# Reading a nanobody interface, change by change

The surface this nanobody covers is made of β-strand, short loops and a neighbouring helical stretch. It belongs to UPF0125 protein JI745_26035 from Burkholderiales, and the sequence shown may be one domain of that protein. Every structure and binding effect here is computed rather than measured.

Target: MANAEPLAIELAYSPKPGKVERWALRLPAGSRVEDAILQSGVLTVHPELVLETLSVGVWGALRALDHPLRDRDRVEVYRPLKVDPKEARRLRYRSHRAKQAR

Starting nanobody: QVQLAETGGGLVQPGGARTLSCAASESLSDLYIMGWYRQAPGKPRELVAEIDSDGNAKYGDSLKGRFTISRDNAANTVNLQMNNLAPEDTALYYCNALLKIDDWHYTYWGQGTQVTVSS

This is the structural model for those sequences.
């Protein structure tokens, strides 16, 4: 079977202000933003990230998870904003309990 | 550029066993995780097993006890022994390697090898 030429993809994720992690991977032609996220290992290293809630970009422009990728694209995964103060307090409380349970 | 070559797929009867092998094209001398994922049609790719550079193994939640991952350092290879196979184990099995070199993560995937458990 002839191989389609793979895409050389970079993924960037900033887990906190001032820190950027860089990820290099190759994906089949026809891959989408979702594939880059799922196949990079970023969700394995950062299990707090939930795919369906992520904001993502390609070269600084927000894109849907089904956005097609081109060779040498840079996918940016943005840290989720858990945004009103009341909700942020509840999420910290739940996260603390989950940590205790394991 | 690391290349991963999977072997060992094919047709197997229910209750049967298979060993999948994944050979890396280069020695992985630093921090790494190698392992196996699988994807059945219409389903997400899921972790089957992984083993790190220290030899610590982890398994997918529903697969522990039937599958064993091991490392063959002489051949730069990881192996997946699969026992008591059932039709629900039918999937495309991918070798994966995740390397951390300096401040970069490099992820490599094999082409996949099909395992089909006949009904």
């Amino acid at each position: 079977m002839a191989n389609a030429e793979p895409l050389a993809i970079e993924l960037a994720y900033s887990p906190k202000p001032g820190k950027v992690e860089r990820w290099a991977l190759r994906l089949p032609a026809g891959s989408r933003v979702e594939d880059a996220i799922l196949q990079s290992g970023v969700l394995t290293v950062h299990p707090e990230l939930v795919l369906e809630t992520l904001s993502v970009g390609v070269w600084g422009a927000l894109r849907a998870l089904d956005h097609p990728l081109r060779d040498r694209d840079r996918v940016e995964v943005y840290r989720p904003l858990k945004v009103d103060p009341k909700e942020a307090r509840r999420l910290r409380y739940r996260s603390h309990r989950a940590k205790q349970a394991r | 550029q690391v290349q991963l070559a999977e072997t060992g797929g094919g047709l197997v009867q229910p209750g049967g066993a298979r060993t999948l092998s994944c050979a890396a094209s280069e020695s992985l001398s630093d921090l790494y995780i190698m392992g196996w994922y699988r994807q059945a049609p219409g389903k997400p790719r899921e972790l089957v097993a992984e083993i790190d550079s220290d030899g610590n193994a982890k398994y997918g939640d529903s697969l522990k006890g039937r599958f064993t991952i091991s490392r063959d350092n002489a051949a730069n290879t990881v192996n997946l022994q699969m026992n008591n196979l059932a039709p629900e184990d039918t999937a495309l099995y991918y070798c994966n390697a995740l390397l951390k070199i300096d401040d970069w993560h490099y992820t490599y995937w094999g082409q996949g090898t099909q395992v089909t458990v006949s009904s």

Numbering is sequential along each chain, not by an antibody scheme. Each design changes the running best, initially the starting nanobody, and is compared with it.

## Design 1

How does W104F, in the binder's CDR3, affect recognition of the target? Predicted recognition suffers. W104 lies against target E10, R22, W23 and A24, whereas phenylalanine reaches only R22. Binder H105 gains contact with target E21, but the smaller ring probably leaves too much surface uncovered. W104 stays.

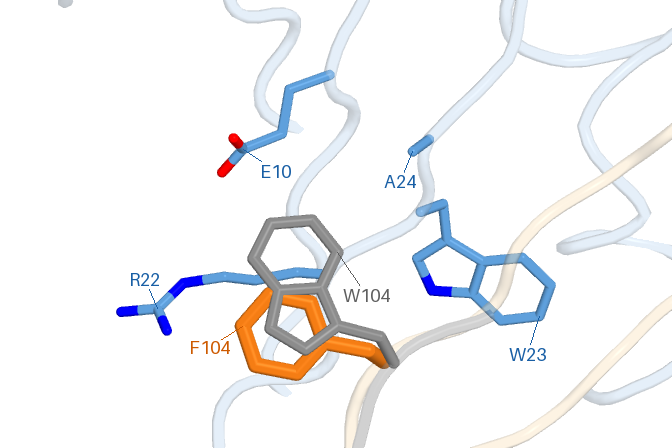
W104F beside target E10, R22, W23 and A24, with the old side chain gray, the new one orange and target residues blue. The close-ups each come from a single predicted structure, whose polar contacts are dashed; the text follows the consensus of the predictions, so the two can differ.

## Design 2

Is binding preserved, improved or reduced when D103Y accompanies W104F in CDR3? It is predicted to be greatly reduced. Binder D103 only grazes target R22 beforehand, and the variant has no reliable placement. The loss exceeds that of W104F alone, suggesting that tyrosine adds harm here. Neither change is kept.

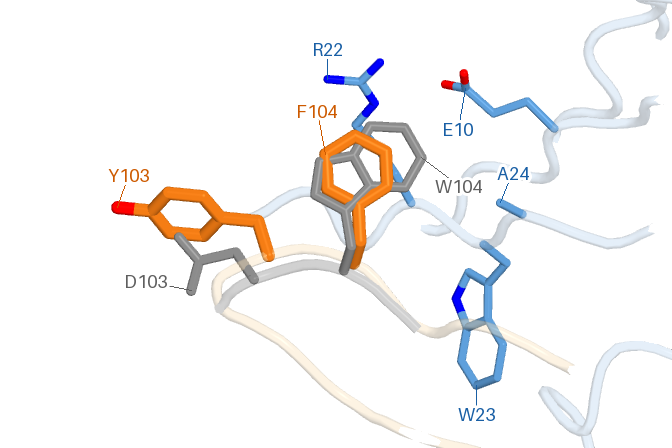
D103Y and W104F near target E10, R22, W23 and A24.

## Design 3

Is the CDR3 variant T107L a tighter or looser binder? Looser, by prediction. Binder T107 pairs its backbone with target A24, rests on S40 and hydrogen-bonds to the S40 backbone. Leucine, bulkier and lacking a hydroxyl, may fit this polar spot poorly, though its position is uncertain. It is discarded.

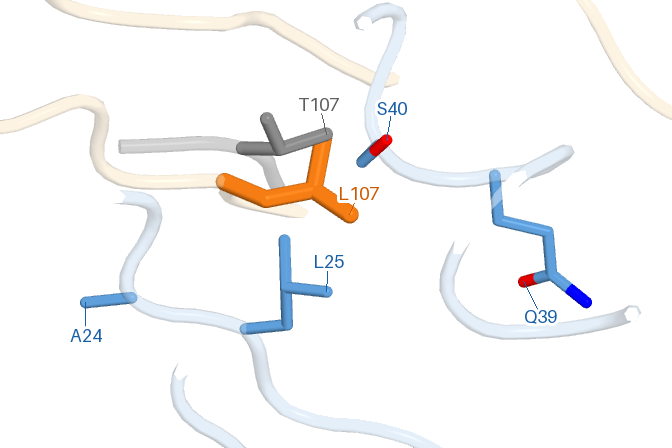
T107L with target A24, L25, Q39 and S40.

## Design 4

What does Y106N, also in CDR3, do to recognition? Modelled recognition suffers. The binder's tyrosine sits against target A24, and the asparagine variant cannot be placed with confidence. A small polar amide is probably a poor cover for alanine's methyl group, so Y106 remains.

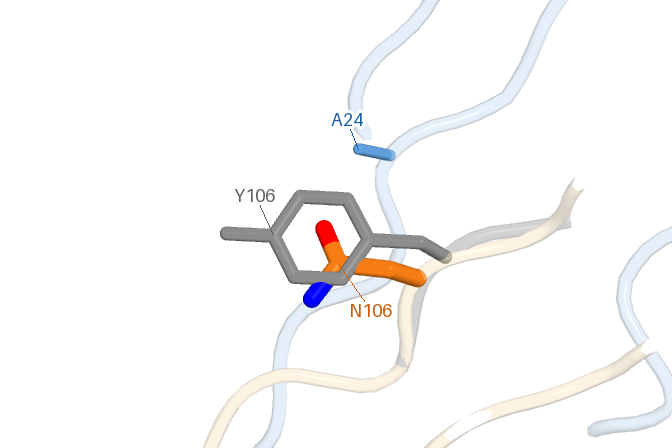
Y106N next to target A24.

## Design 5

Does D102E preserve, improve or reduce binding? Predicted binding is essentially preserved. Neither acid makes lasting contact with the target from this CDR3 position, which may explain why the extra length matters little. The running best is unchanged.

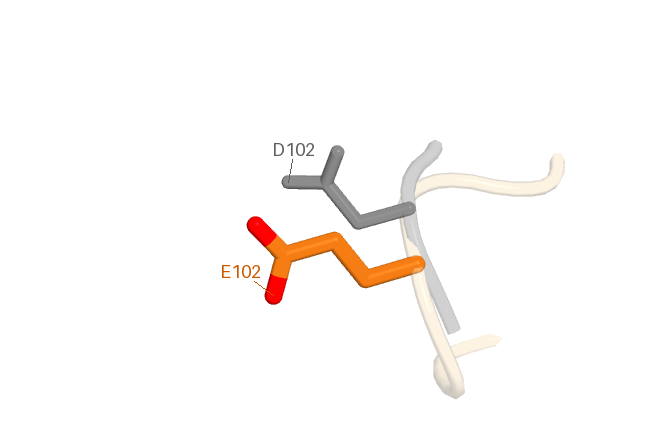
D102E, with no target residue close enough to be drawn.

## Design 6

Does H105Q, in CDR3, tighten or loosen binding? The expected binding is much looser. Binder H105 forms backbone hydrogen bonds with target R22 and A24 and leans on W23. Glutamine could make the same backbone bonds, yet no dependable pose emerges, hinting that histidine's ring supports the pairing. H105 stays.

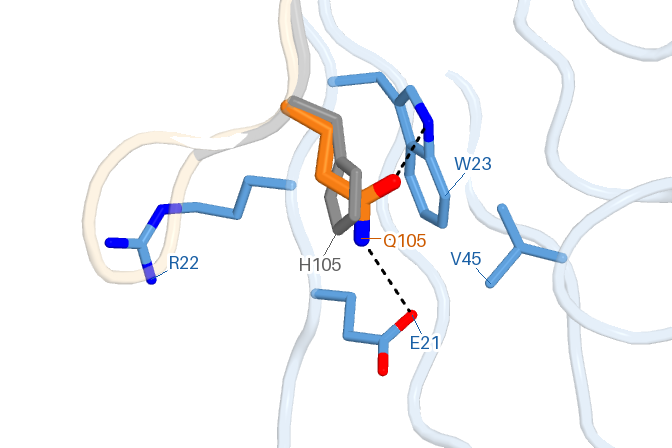
H105Q among target E21, R22, W23 and V45.

## Design 7

How does recognition respond to Y106K? It suffers badly in the prediction. The binder's tyrosine covers target A24, while the lysine variant's position is unresolved. Like asparagine, lysine lacks a broad ring, and its charge may also be unwelcome near target R22. It is dropped.

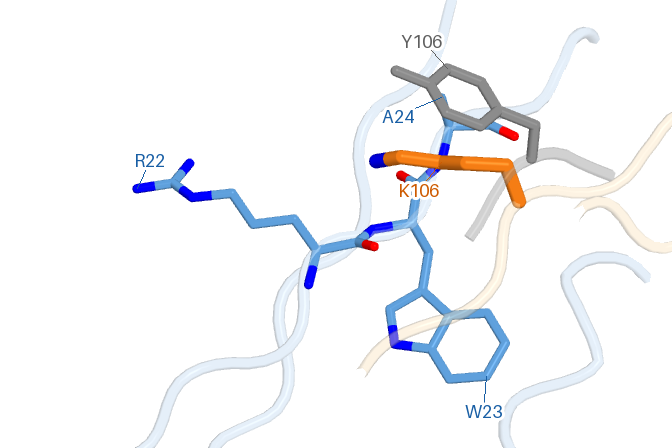
Y106K laid onto the earlier design's pose, with target R22, W23 and A24.

## Design 8

Is binding preserved, improved or reduced by K100R with T107S, both in CDR3? Improved, according to the model. Neither residue at binder position 100 touches the target steadily. S107 keeps the backbone pairing with target A24 and the contact with S40, but its other hydrogen bond moves from the S40 backbone to that of Q39. Binder Y32 also gains contact with target V45.

Serine may settle more easily here, but neither change can be credited alone. Both enter the new running best.

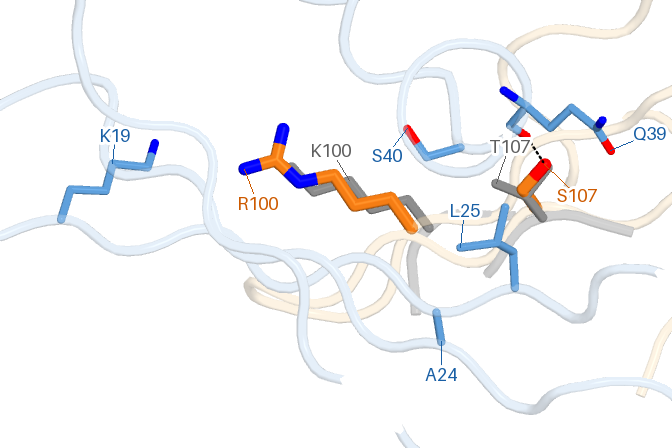
K100R and T107S with target K19, A24, L25, Q39 and S40.

## Design 9

Is the variant carrying D103I and W104K tighter or looser? It is computed to be far looser, with no trustworthy pose. In the running best, binder D103 pairs its backbone with target R22, and W104 spans target E10 and R22 to A24. Losing an acid and a broad ring while adding positive charge near R22 could all contribute. Both changes are set aside.

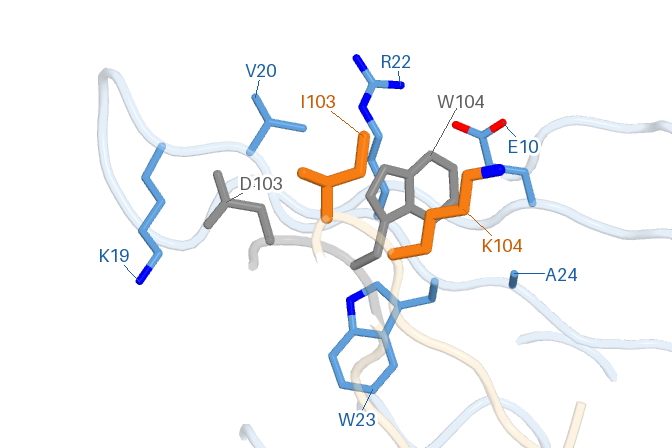
D103I and W104K laid onto the earlier design's pose, with target E10, K19, V20, R22, W23 and A24.

## Design 10

What happens to recognition with L98Y and the reversal R100K, both in CDR3? Predicted recognition falls sharply, and the binder's placement becomes uncertain. Binder L98 nestles against target G41, where tyrosine may be too large, while R100 has no stable contact to lose. The effects cannot be separated, and neither change is retained.

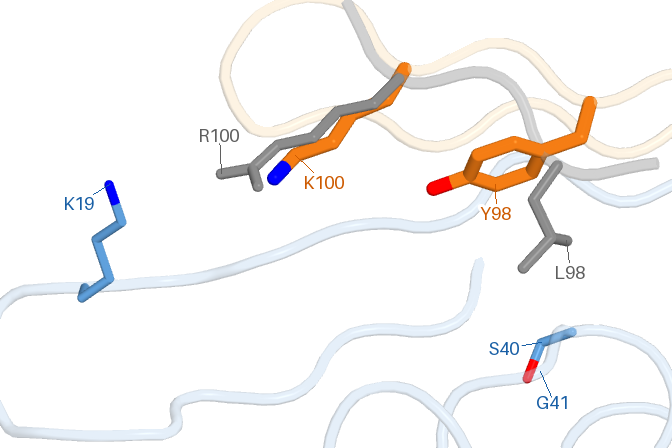
L98Y and R100K near target K19, S40 and G41.

## Design 11

Do Y32R in CDR1 and E50Q in CDR2 preserve, improve or reduce binding? Modelled binding is reduced. Binder position 32 still rests on target V45, and position 50 still just brushes target T44. The contacts do not explain the loss, although both changes make the binder more positive. The running best stands.

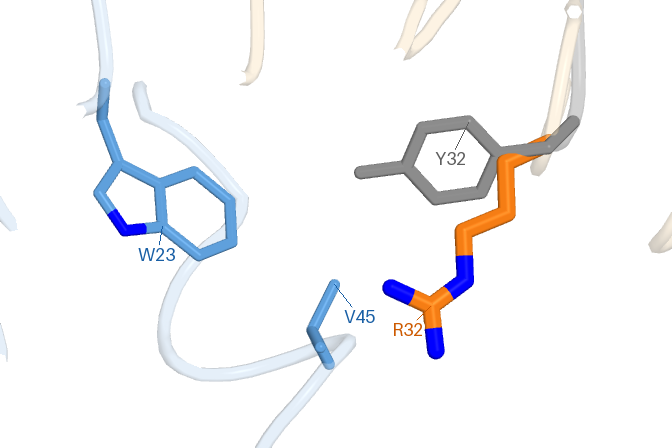
Y32R with target W23 and V45.

## Design 12

Does W104Y with S107G give a tighter or looser binder? A far looser one is predicted, with no settled pose. Tyrosine may cover less of target E10 and R22 to A24 than tryptophan does. Glycine removes the hydroxyl near target Q39 and may slacken the backbone paired with A24. Either could be responsible, and both are rejected.

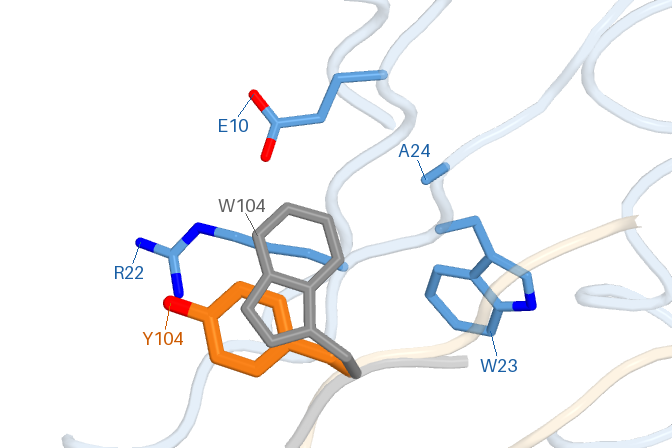
W104Y with target E10, R22, W23 and A24.

## Design 13

How does D103A alone affect recognition? Computed recognition suffers greatly, and the complex is no longer well defined. Alanine could in principle keep the backbone bond to target R22, so the binder's aspartate side chain seems to matter. It may shape the loop or complement target K19 and R22. D103 stays.

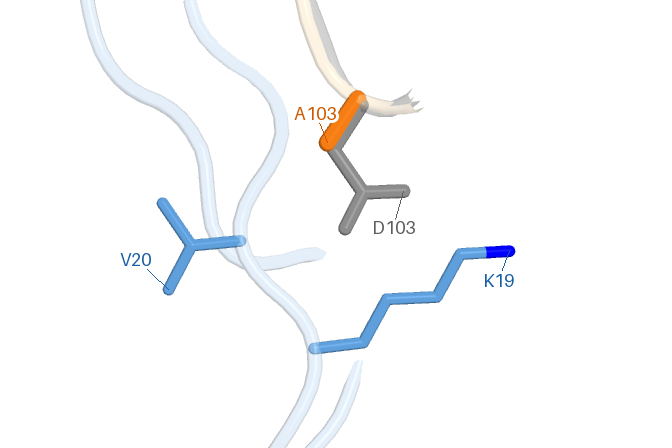
D103A near target K19 and V20.

## Design 14

Is binding preserved, improved or reduced with D103Q? Greatly reduced, the model predicts. With glutamine, the pose that pairs binder position 103 with target R22 again becomes unreliable. Polarity alone seems insufficient, and aspartate's charge or short shape may be what counts. The change is dropped.

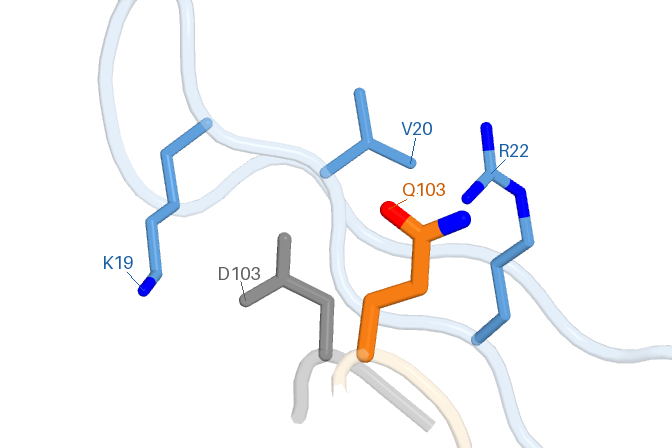
D103Q near target K19, V20 and R22.

## Design 15

Does D52T, in CDR2, make binding tighter or looser? Much tighter, by prediction. Binder D52 has no lasting target contact, and threonine only skims target T44, but contacts shift elsewhere. In the binder's framework, Y37 now rests on target Q39, while R45 hydrogen-bonds to the target's R26 backbone and lies against P28. Binder L98 leaves target G41, and S107 loses its contacts with Q39 and S40.

Removing a charge near the target's helix may let the nanobody reseat itself. This design becomes the running best.

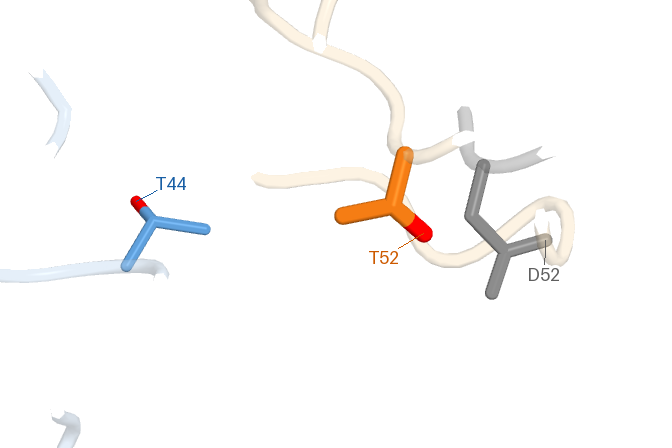
D52T beside target T44.

## Design 16

What do L98N and H105Y together do to recognition? Predicted recognition drops steeply, leaving no convincing pose. Binder L98 and H105 both lie against target W23 in the running best, and H105 also touches E21 and bonds to R22 and A24. Asparagine gives up nonpolar surface and tyrosine may crowd the site, but their shares are unknown. Neither is carried forward.

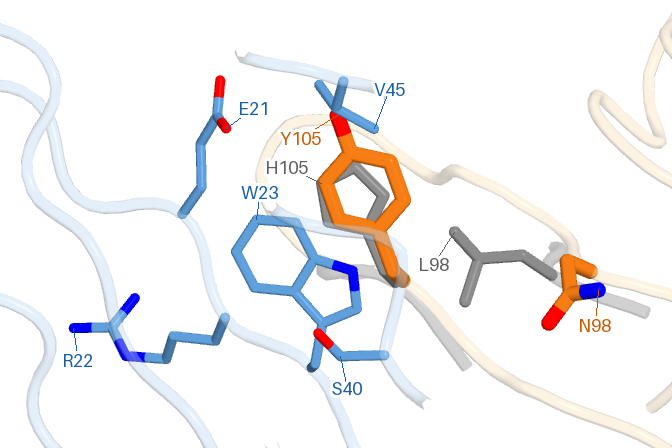
L98N and H105Y with target E21, R22, W23, S40 and V45.

## Design 17

Is binding preserved, improved or reduced following Y32Q in CDR1? It is predicted to improve. Glutamine touches target V45 more lightly than tyrosine does, and binder H105 now reaches V45. H105 also trades its packing on target E21 for a hydrogen bond and loses an additional bond to the R22 backbone. Binder K58 gains a hydrogen bond to target T44.

A slimmer, neutral side chain may give its neighbours room to settle. The change is kept.

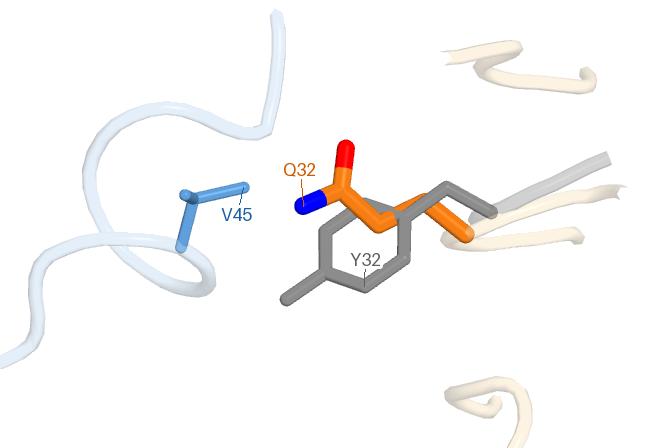
Y32Q next to target V45.

## The overall best

Design 17 is the overall best, combining Y32Q, D52T, K100R and T107S. Its predicted binding is far better than the starting nanobody's, and its interface is modelled with confidence.

Final nanobody: QVQLAETGGGLVQPGGARTLSCAASESLSDLQIMGWYRQAPGKPRELVAEITSDGNAKYGDSLKGRFTISRDNAANTVNLQMNNLAPEDTALYYCNALLRIDDWHYSYWGQGTQVTVSS

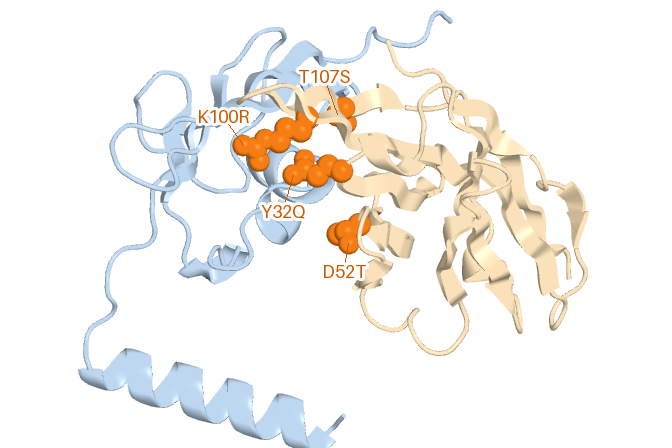
The final complex, with the target pale blue, the binder pale orange and side chains that differ from the start as orange spheres.

## What this target wants

The predictions favor a CDR3 that pairs its backbone with target R22 and A24 through binder positions 103, 105 and 107. They favor aspartate at 103, tryptophan's broad ring at 104, histidine against target W23 at 105, tyrosine over A24 at 106 and a small hydroxyl-bearing residue at 107. Binder L98 also lies on W23. Binder R100 ends up in a salt bridge with target E21, though close to the like charge of K19.

Around this core, the models favor neutral polar residues at binder positions 32 and 52. Binder I33, E50 and K58 meet target T44, while framework residues Y37, R45 and W109 between them engage target R26, P28, L38 and Q39.

The predictions argue against smaller rings at binder position 104, bulk at 107 and replacing D103, H105 or Y106. L98Y, L98N, Y32R, E50Q and S107G fare poorly only in combinations, so their individual effects remain open.